Interviewer: The target is a DUF2508 domain-containing protein from Bacillota: MPKTAAREQHVNASDLSPEQQKLLRDVLKAREEWRAAHSYFNNASDPALVDHAILLLEAAERKYMFLLKEAKAQGLTVDAF

The starting antibody Fv, with heavy (HC) and light (LC) chains each numbered sequentially, is: VH: QVQLVQSGAEVKKPGSSVKVSCKASGYSLTLLYTHWVRQAPGQGLEWMGWIDADYDETQYNEKFKGRVTITADKSTSTAYMELSSLRSEDTAVYYCARGLSFLDYWGQGTTVTVSS VL: DIQMTQSPSSLSASVGDRVTITCKASQNINRLFAWYQQKPGKAPKSLISSASTLQSGVPSRFSGSGSGTDFTLTISSLQPEDFATYFCQQYGKNLWTFGQGTKVEIK

Co-folded model of the target and the binder:
Amino acid sequence: MPKTAAREQHVNASDLSPEQQKLLRDVLKAREEWRAAHSYFNNASDPALVDHAILLLEAAERKYMFLLKEAKAQGLTVDAF
Amino acid sequence: QVQLVQSGAEVKKPGSSVKVSCKASGYSLTLLYTHWVRQAPGQGLEWMGWIDADYDETQYNEKFKGRVTITADKSTSTAYMELSSLRSEDTAVYYCARGLSFLDYWGQGTTVTVSS
Amino acid sequence: DIQMTQSPSSLSASVGDRVTITCKASQNINRLFAWYQQKPGKAPKSLISSASTLQSGVPSRFSGSGSGTDFTLTISSLQPEDFATYFCQQYGKNLWTFGQGTKVEIK
Repeated sequence: MPKTAAREQHVNASDLSPEQQKLLRDVLKAREEWRAAHSYFNNASDPALVDHAILLLEAAERKYMFLLKEAKAQGLTVDAF
Repeated sequence: QVQLVQSGAEVKKPGSSVKVSCKASGYSLTLLYTHWVRQAPGQGLEWMGWIDADYDETQYNEKFKGRVTITADKSTSTAYMELSSLRSEDTAVYYCARGLSFLDYWGQGTTVTVSS
Repeated sequence: DIQMTQSPSSLSASVGDRVTITCKASQNINRLFAWYQQKPGKAPKSLISSASTLQSGVPSRFSGSGSGTDFTLTISSLQPEDFATYFCQQYGKNLWTFGQGTKVEIK
């Protein structure tokens, strides 16, 4: 292979360890779970459902922020999005 | 390290528009909302809106009804807030900040002065 | 819209005093609530999220409590660097709203 293209910024997810790939997938899944919880909360009109939606939103946000911190501590970037 | 750097101070006439920039570094702009919050002299904080740069989705404070536009340019990692039809009561410091819900990192603020 | 009402609007206290600031939400926001500190000429700094979770680097003399509609920020032993304005914020509804602020002055 020619050496002239050795400056590689990012390649596909297969260059990460299996553990890093799982962490990245978990981060992305948690973000989507938070988005779903946020949408559910914003569209809930029944008072009993609003209380439930608040708890789900808090849990989803805590999970996402935890996983994001974990990924940053391991030097992972999610710039691939 | 996470950093939000805003454009410099602006002096504007009533009826004009201002566009403030907010350059993010140390994280991907698509991971968290970018919020805009303003503070009039001697006053409290007022939320203006947010953008989810991943989905290009926005939410605005109805108080500004059609006068505020929030955008993002992912290629330059920069969010923007444009406020049109400026009035003297729009004189304030304008902050960008990141977060899903609470705002963990803030830009340094941009002073916008609206005077005739 | 959820209105956030802080009490008091200002206070003066001595170094070493226990300071309590309250914030009331006009409707139930569970624990989706934060406190911020702002020093003159500076951007706000996050102190507490989720009503009681202390942010990294914030001294342990700061604590928060509450759920539902009534929330409290406590500074157990006021220090000279705690001179600032404190804002509460709700993030339990679409429209993020802040309290009007509490100015803490050191005598």

All structures and binding outcomes here are computed rather than measured.

Take LC N30I + LC G92V + LC N94G. LC N30 rests on target I54, LC G92 grazes target F41, and LC N94 hydrogen-bonds to target N42. Should these edits go into affinity maturation?

Designer: No, they are predicted to undermine binding. The modelled pose is too uncertain to show why. The starting design remains the current lead.

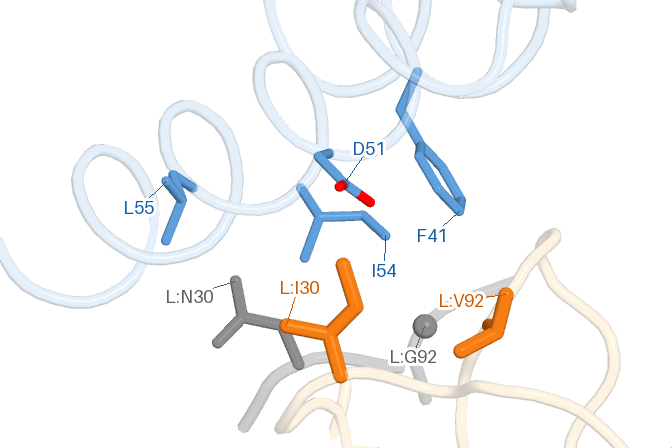
LC N30I + LC G92V near target F41, D51, I54 and L55, with old side chains gray, new ones orange and target residues blue. Dashes in these pictures mark polar contacts in a single prediction; the text follows the consensus of the predictions, so the two can differ.

Interviewer: HC D54 forms a salt bridge with target R31, HC L100 packs against target W34, E61 and Y64, and HC S101 hydrogen-bonds to E61. Could HC D54T + HC L100N + HC S101G tighten the hold?

Designer: No, the predicted hold stays similar, so the edits are dropped. The bonds to E61 go, but asparagine still touches W34 and Y64. HC D52 takes over the R31 bridge and LC N30 bonds to target E58, which may compensate.

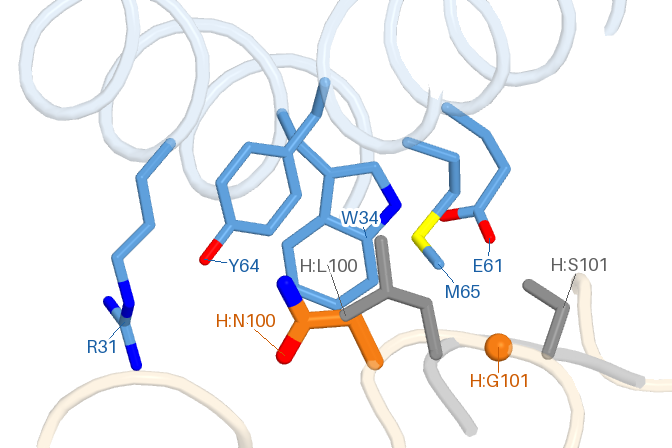
HC L100N + HC S101G with target R31, W34, E61, Y64 and M65.

Interviewer: HC D104 only brushes target M65. What does HC D104G do to engagement?

Designer: Probably nothing, by the prediction, and it isn't kept. The aspartate may contribute little, though there is no reliable pose to confirm that.

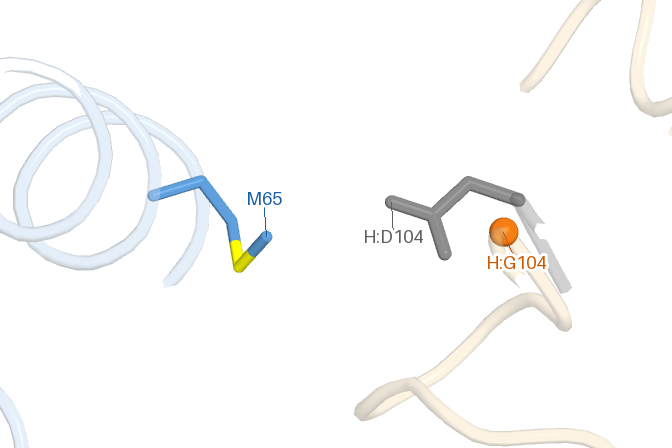
HC D104G beside target M65.

Interviewer: LC I29 has no steady target contact, while LC N94 bonds to target N42. Does LC I29L + LC N94H damage binding?

Designer: It doesn't; predicted binding is stable, and the current lead stays. The uncertain pose leaves open whether histidine replaces that bond.

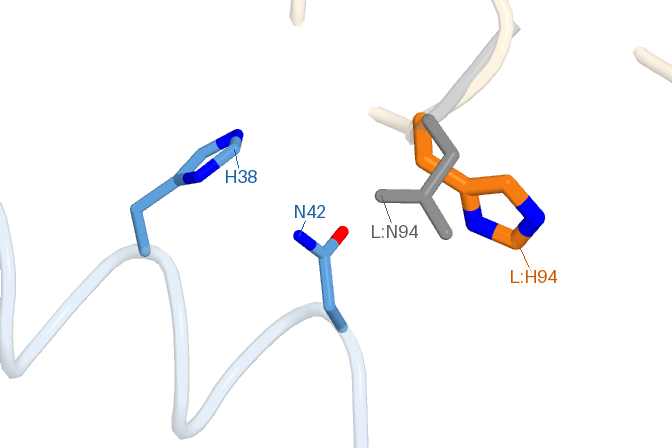
LC N94H with target H38 and N42.

Interviewer: LC G92, in CDR-L3, makes only glancing contact with target F41. How does LC G92F look?

Designer: Very promising: predicted binding improves greatly, and this becomes the current lead. The new ring packs against target F41 and V50, probably burying a greasy patch that glycine, with no side chain, leaves open. LC L32 also reaches F41, and LC K93 bonds to the backbone of target A44. At target R35, HC D54 replaces HC E57 as a salt-bridge partner.

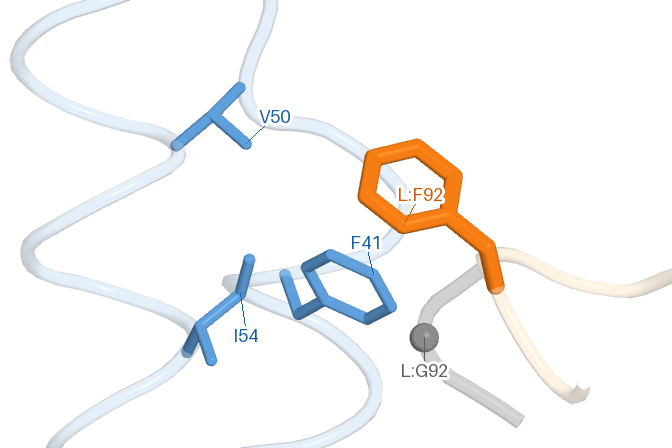
LC G92F with target F41, V50 and I54.

Interviewer: LC K93 lies against target F41 and bonds to the A44 backbone, and LC N94 bonds to N42. Does LC K93G + LC N94G retain less affinity than the current lead?

Designer: Yes, it is predicted to retain less, so it is dropped. Neither glycine keeps a steady contact. Adjacent glycines may also make the loop carrying LC F92 too flexible.

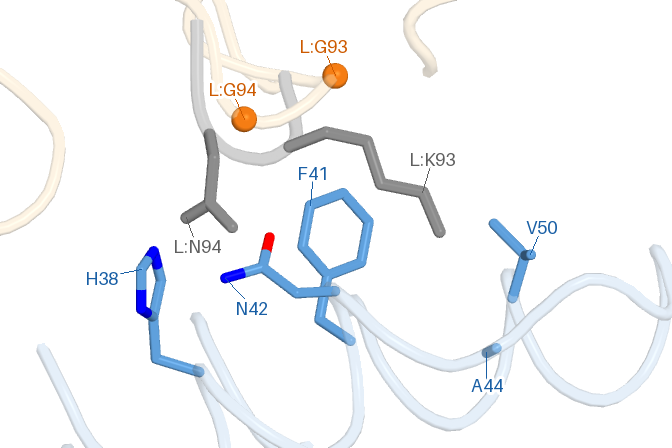
LC K93G + LC N94G with target H38, F41, N42, A44 and V50.

Interviewer: HC S28 skims target V78. Should HC S28D go into the maturation round?

Designer: No, it seems to weaken modelled binding. The aspartate lands near target D79, and repulsion between their negative charges is the likely cause. Serine stays.

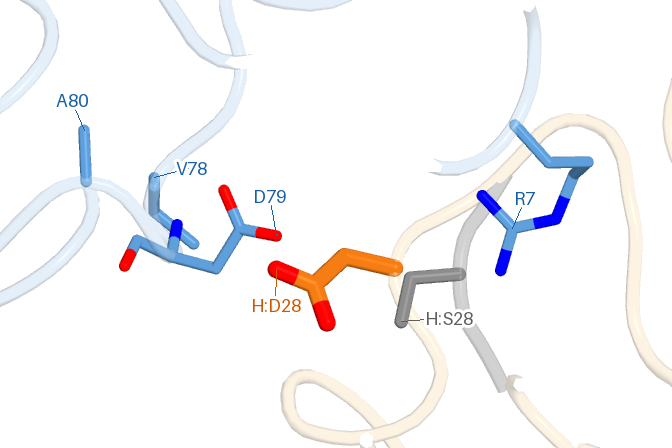
HC S28D with target R7, V78, D79 and A80.

Interviewer: HC Y55 bonds to target E32 and leans on R35, while HC S101 bonds to target E61. Could HC Y55W + HC S101E grip more tightly?

Designer: No, the computed grip is similar, and neither edit is kept. Tryptophan still covers R35 but loses the E32 bond. Glutamate trades E61 for target H38, perhaps roughly balancing the losses.

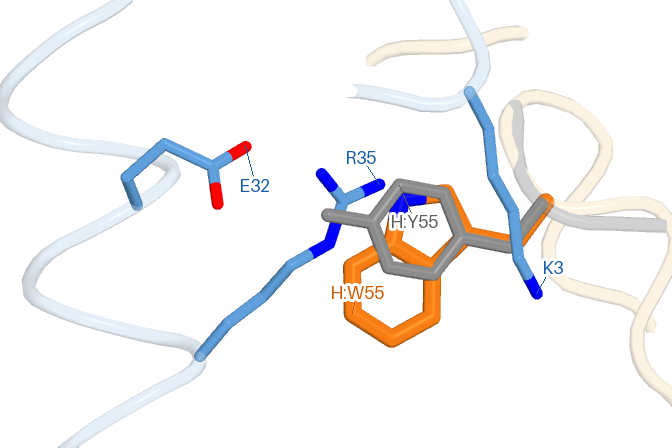
HC Y55W with target K3, E32 and R35.

Interviewer: What would you predict for HC S101T + LC N30Y? The serine bonds to target E61, and the asparagine touches target I54.

Designer: Probably stronger engagement, and this variant becomes the current lead. Threonine keeps a hydrogen bond to E61 and adds packing against it. Tyrosine spans target V50 and I54, extending the cover over the patch LC F92 occupies. Either edit could supply the gain.

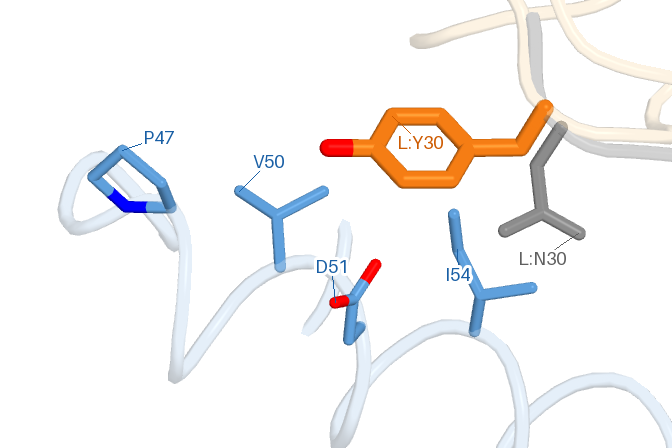
LC N30Y with target P47, V50, D51 and I54.

Interviewer: HC G26 is just within reach of target V78, HC D104 brushes M65, and LC F92 packs against F41 and V50. Does HC G26L + HC D104F + LC F92I harm binding?

Designer: It does; predicted binding suffers, so the current lead stays. Leucine reaches target K72 and the new phenylalanine meets M65, but HC L32 loses M65, and isoleucine keeps F41 without V50. The shorter reach at LC 92 may matter, though it isn't tested alone.

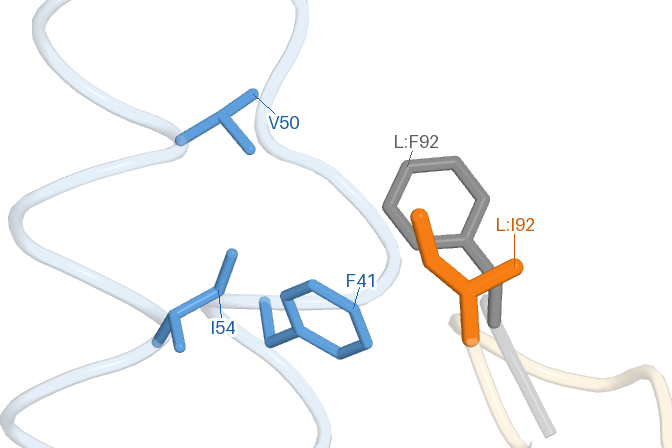
LC F92I with target F41, V50 and I54.

Interviewer: HC L100 sits among target W34, E61, Y64 and M65, LC S50 grazes E58, and LC F92 covers F41 and V50. How does HC L100I + LC S50R + LC F92W look?

Designer: Poor; modelled binding deteriorates, and the edits are discarded. Tryptophan keeps the ring's partners, but isoleucine loses Y64. Arginine forms salt bridges with E58 and E61 while approaching the positive target R62. That repulsion or poorer heavy-chain packing may outweigh the new bridges.

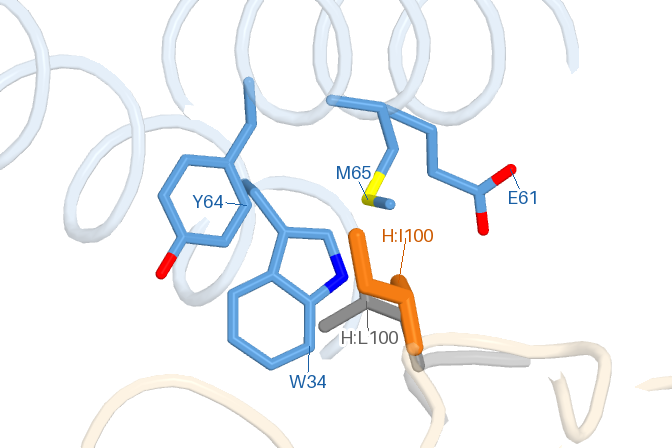
HC L100I with target W34, E61, Y64 and M65.

Interviewer: LC Y30 covers target V50 and I54, and LC K93 contacts F41 and the A44 backbone. Does LC Y30N + LC K93G retain less affinity?

Designer: Yes, less in the prediction, so both edits are dropped. Asparagine bonds to target D51 but gives up V50, glycine holds nothing steadily, and LC N94 loses N42. A new polar bond apparently cannot make up for all that.

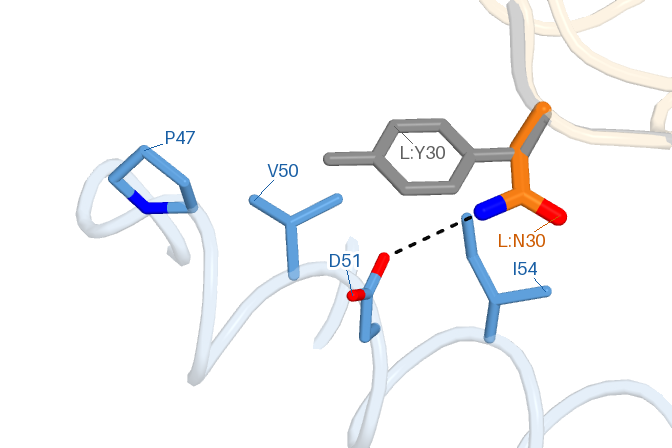
LC Y30N with target P47, V50, D51 and I54.

Interviewer: Should HC Y55H + LC S50I go into maturation? The tyrosine contacts target E32 and R35, and the serine lightly touches E58.

Designer: No, the pair is expected to undermine binding. Histidine keeps R35 but loses E32, much as tryptophan does without an overall penalty. That casts some suspicion on isoleucine, a greasy group now against charged E58, where LC R31 loses its packing. The current lead stays.

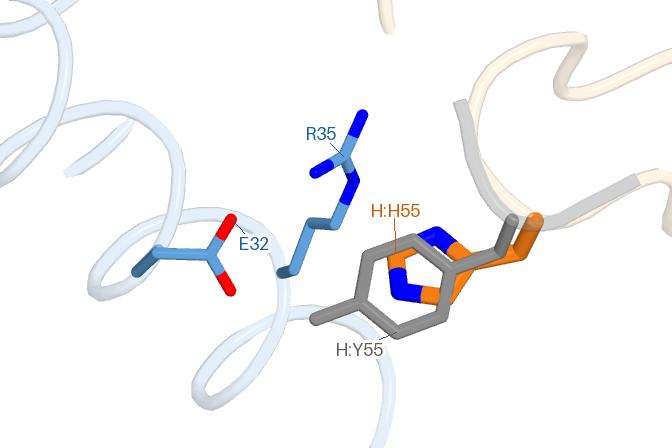
HC Y55H with target E32 and R35.

Interviewer: HC D54 bridges target R31 and R35, HC L100 packs among W34, E61, Y64 and M65, and LC N94 bonds to N42. Could HC D54Q + HC L100N + LC N94S tighten the hold?

Designer: No, the predicted hold is looser, and nothing is kept. Serine preserves the N42 bond. Glutamine loses the salt bridges, though HC D52 and HC E57 step in. Asparagine retains only W34, whereas in the earlier, neutral HC L100N variant it also touches Y64, which may explain the difference.

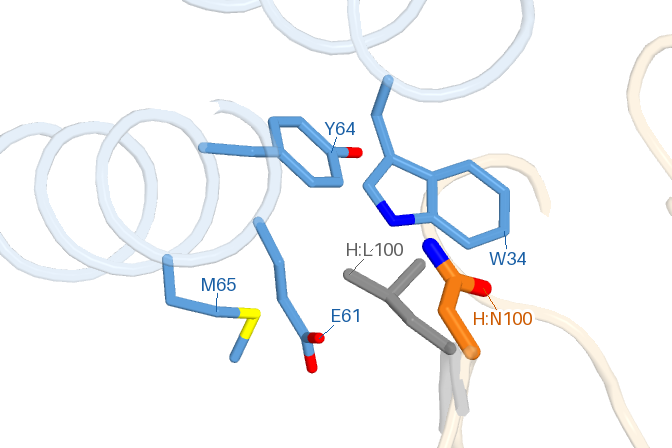
HC L100N with target W34, E61, Y64 and M65.

Interviewer: HC L29 and LC Y91 have no steady target contacts, while HC Y55 contacts target E32 and R35. What follows from HC L29I + HC Y55R + LC Y91A?

Designer: Probably stronger engagement in the model, making this the current lead. The edited residues' contacts don't explain it: isoleucine and alanine stay off the target, and arginine lies against R35 despite their like charges. However, LC F92 gains target I54, LC Y30 gains D51, and HC T101 swaps packing for a backbone bond to E61. The loops may be settling differently.

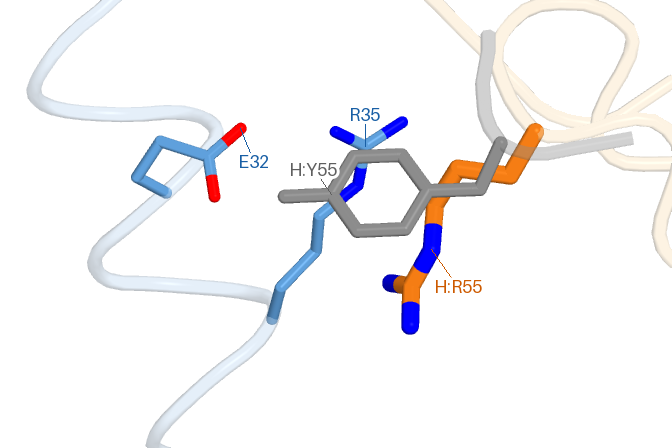
HC Y55R with target E32 and R35.

Interviewer: HC L100 packs against target W34, E61 and Y64, HC F102 grazes E61, and LC Y30 covers V50, D51 and I54. Does HC L100Y + HC F102W + LC Y30P damage binding?

Designer: It does; predicted binding suffers badly, and the variant is discarded. No dependable pose emerges. Larger rings might crowd CDR-H3, and proline might distort CDR-L1, but those are guesses.

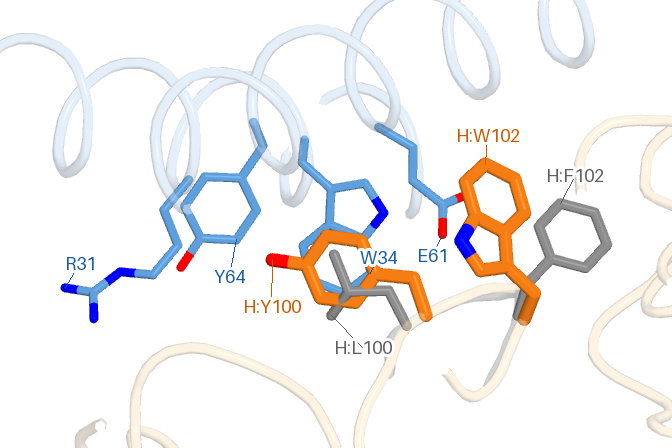
HC L100Y + HC F102W with target R31, W34, E61 and Y64.

Interviewer: HC Y27 scarcely meets target V78, while HC L32 nestles against Y64, M65 and L68. How does HC Y27W + HC L32I look?

Designer: Poor; computed binding declines, so the current lead stays. Tryptophan finds no steady partner, isoleucine keeps only M65, and LC F92 loses target I54. Branching nearer the backbone may fit this surface less well than leucine's shape.

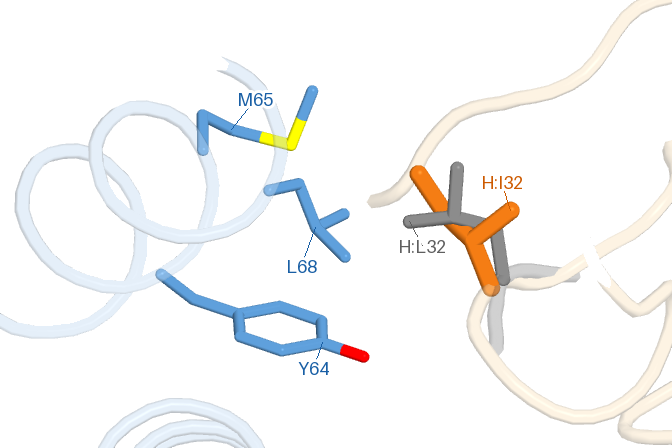
HC L32I with target Y64, M65 and L68.

Interviewer: LC Y30 covers target V50, D51 and I54, LC L32 touches F41 and I54, and LC K93 now only brushes F41. Does LC Y30Q + LC L32F + LC K93Y retain less affinity?

Designer: Yes, far less by the prediction, so it is dropped. Glutamine keeps only I54, phenylalanine trades F41 for target L57, and the new tyrosine takes up F41. LC F92 also loses V50, so uncovering that residue may be part of the cost.

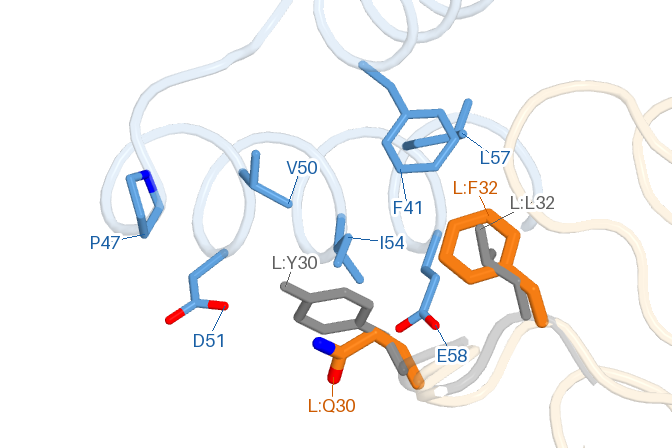
LC L32F + LC Y30Q with target F41, P47, V50, D51, I54, L57 and E58.

Interviewer: Which design comes out best overall?

Designer: The current lead, which is predicted to bind far better than the start and has a confidently modelled interface. It carries HC L29I + HC Y55R + HC S101T + LC N30Y + LC Y91A + LC G92F: VH: QVQLVQSGAEVKKPGSSVKVSCKASGYSITLLYTHWVRQAPGQGLEWMGWIDADRDETQYNEKFKGRVTITADKSTSTAYMELSSLRSEDTAVYYCARGLTFLDYWGQGTTVTVSS VL: DIQMTQSPSSLSASVGDRVTITCKASQNIYRLFAWYQQKPGKAPKSLISSASTLQSGVPSRFSGSGSGTDFTLTISSLQPEDFATYFCQQAFKNLWTFGQGTKVEIK

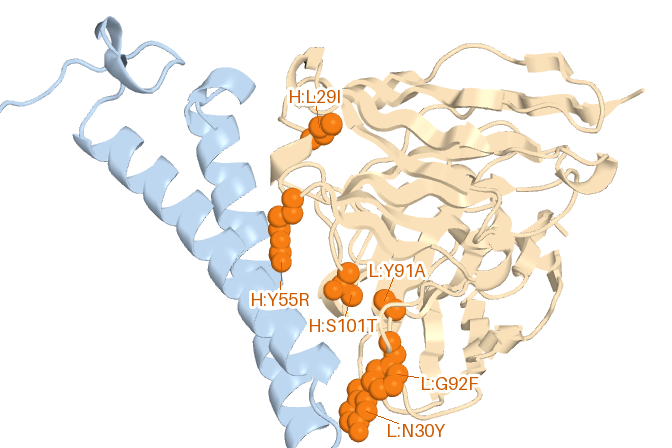
The whole final complex, target pale blue and binder pale orange, with side chains that differ from the start as orange spheres.

Interviewer: What does this target want from a binder?

Designer: The predictions favor covering the hydrophobic patch at target F41, V50 and I54. Phenylalanine at LC 92 has the clearest support, since that edit is tested alone, with tyrosine at LC 30 and leucine at LC 32 alongside. Leucines at HC 31, 32 and 100, with HC Y33, cover a second surface around target W34, Y64, M65 and L68.

Around that packing, the favored design places aspartates at HC 52 and 54 by the target's R31 and R35, a small hydroxyl side chain at HC 101 by E61, and arginine at LC 31 by E58.

The predictions argue against a negative charge at HC 28, near target D79. More tentatively, because the edits come in groups, they disfavor glycine at LC 93 or 94, isoleucine at HC 32 or 100, bulky residues at LC 50, larger rings in CDR-H3, and changes that leave target V50 uncovered.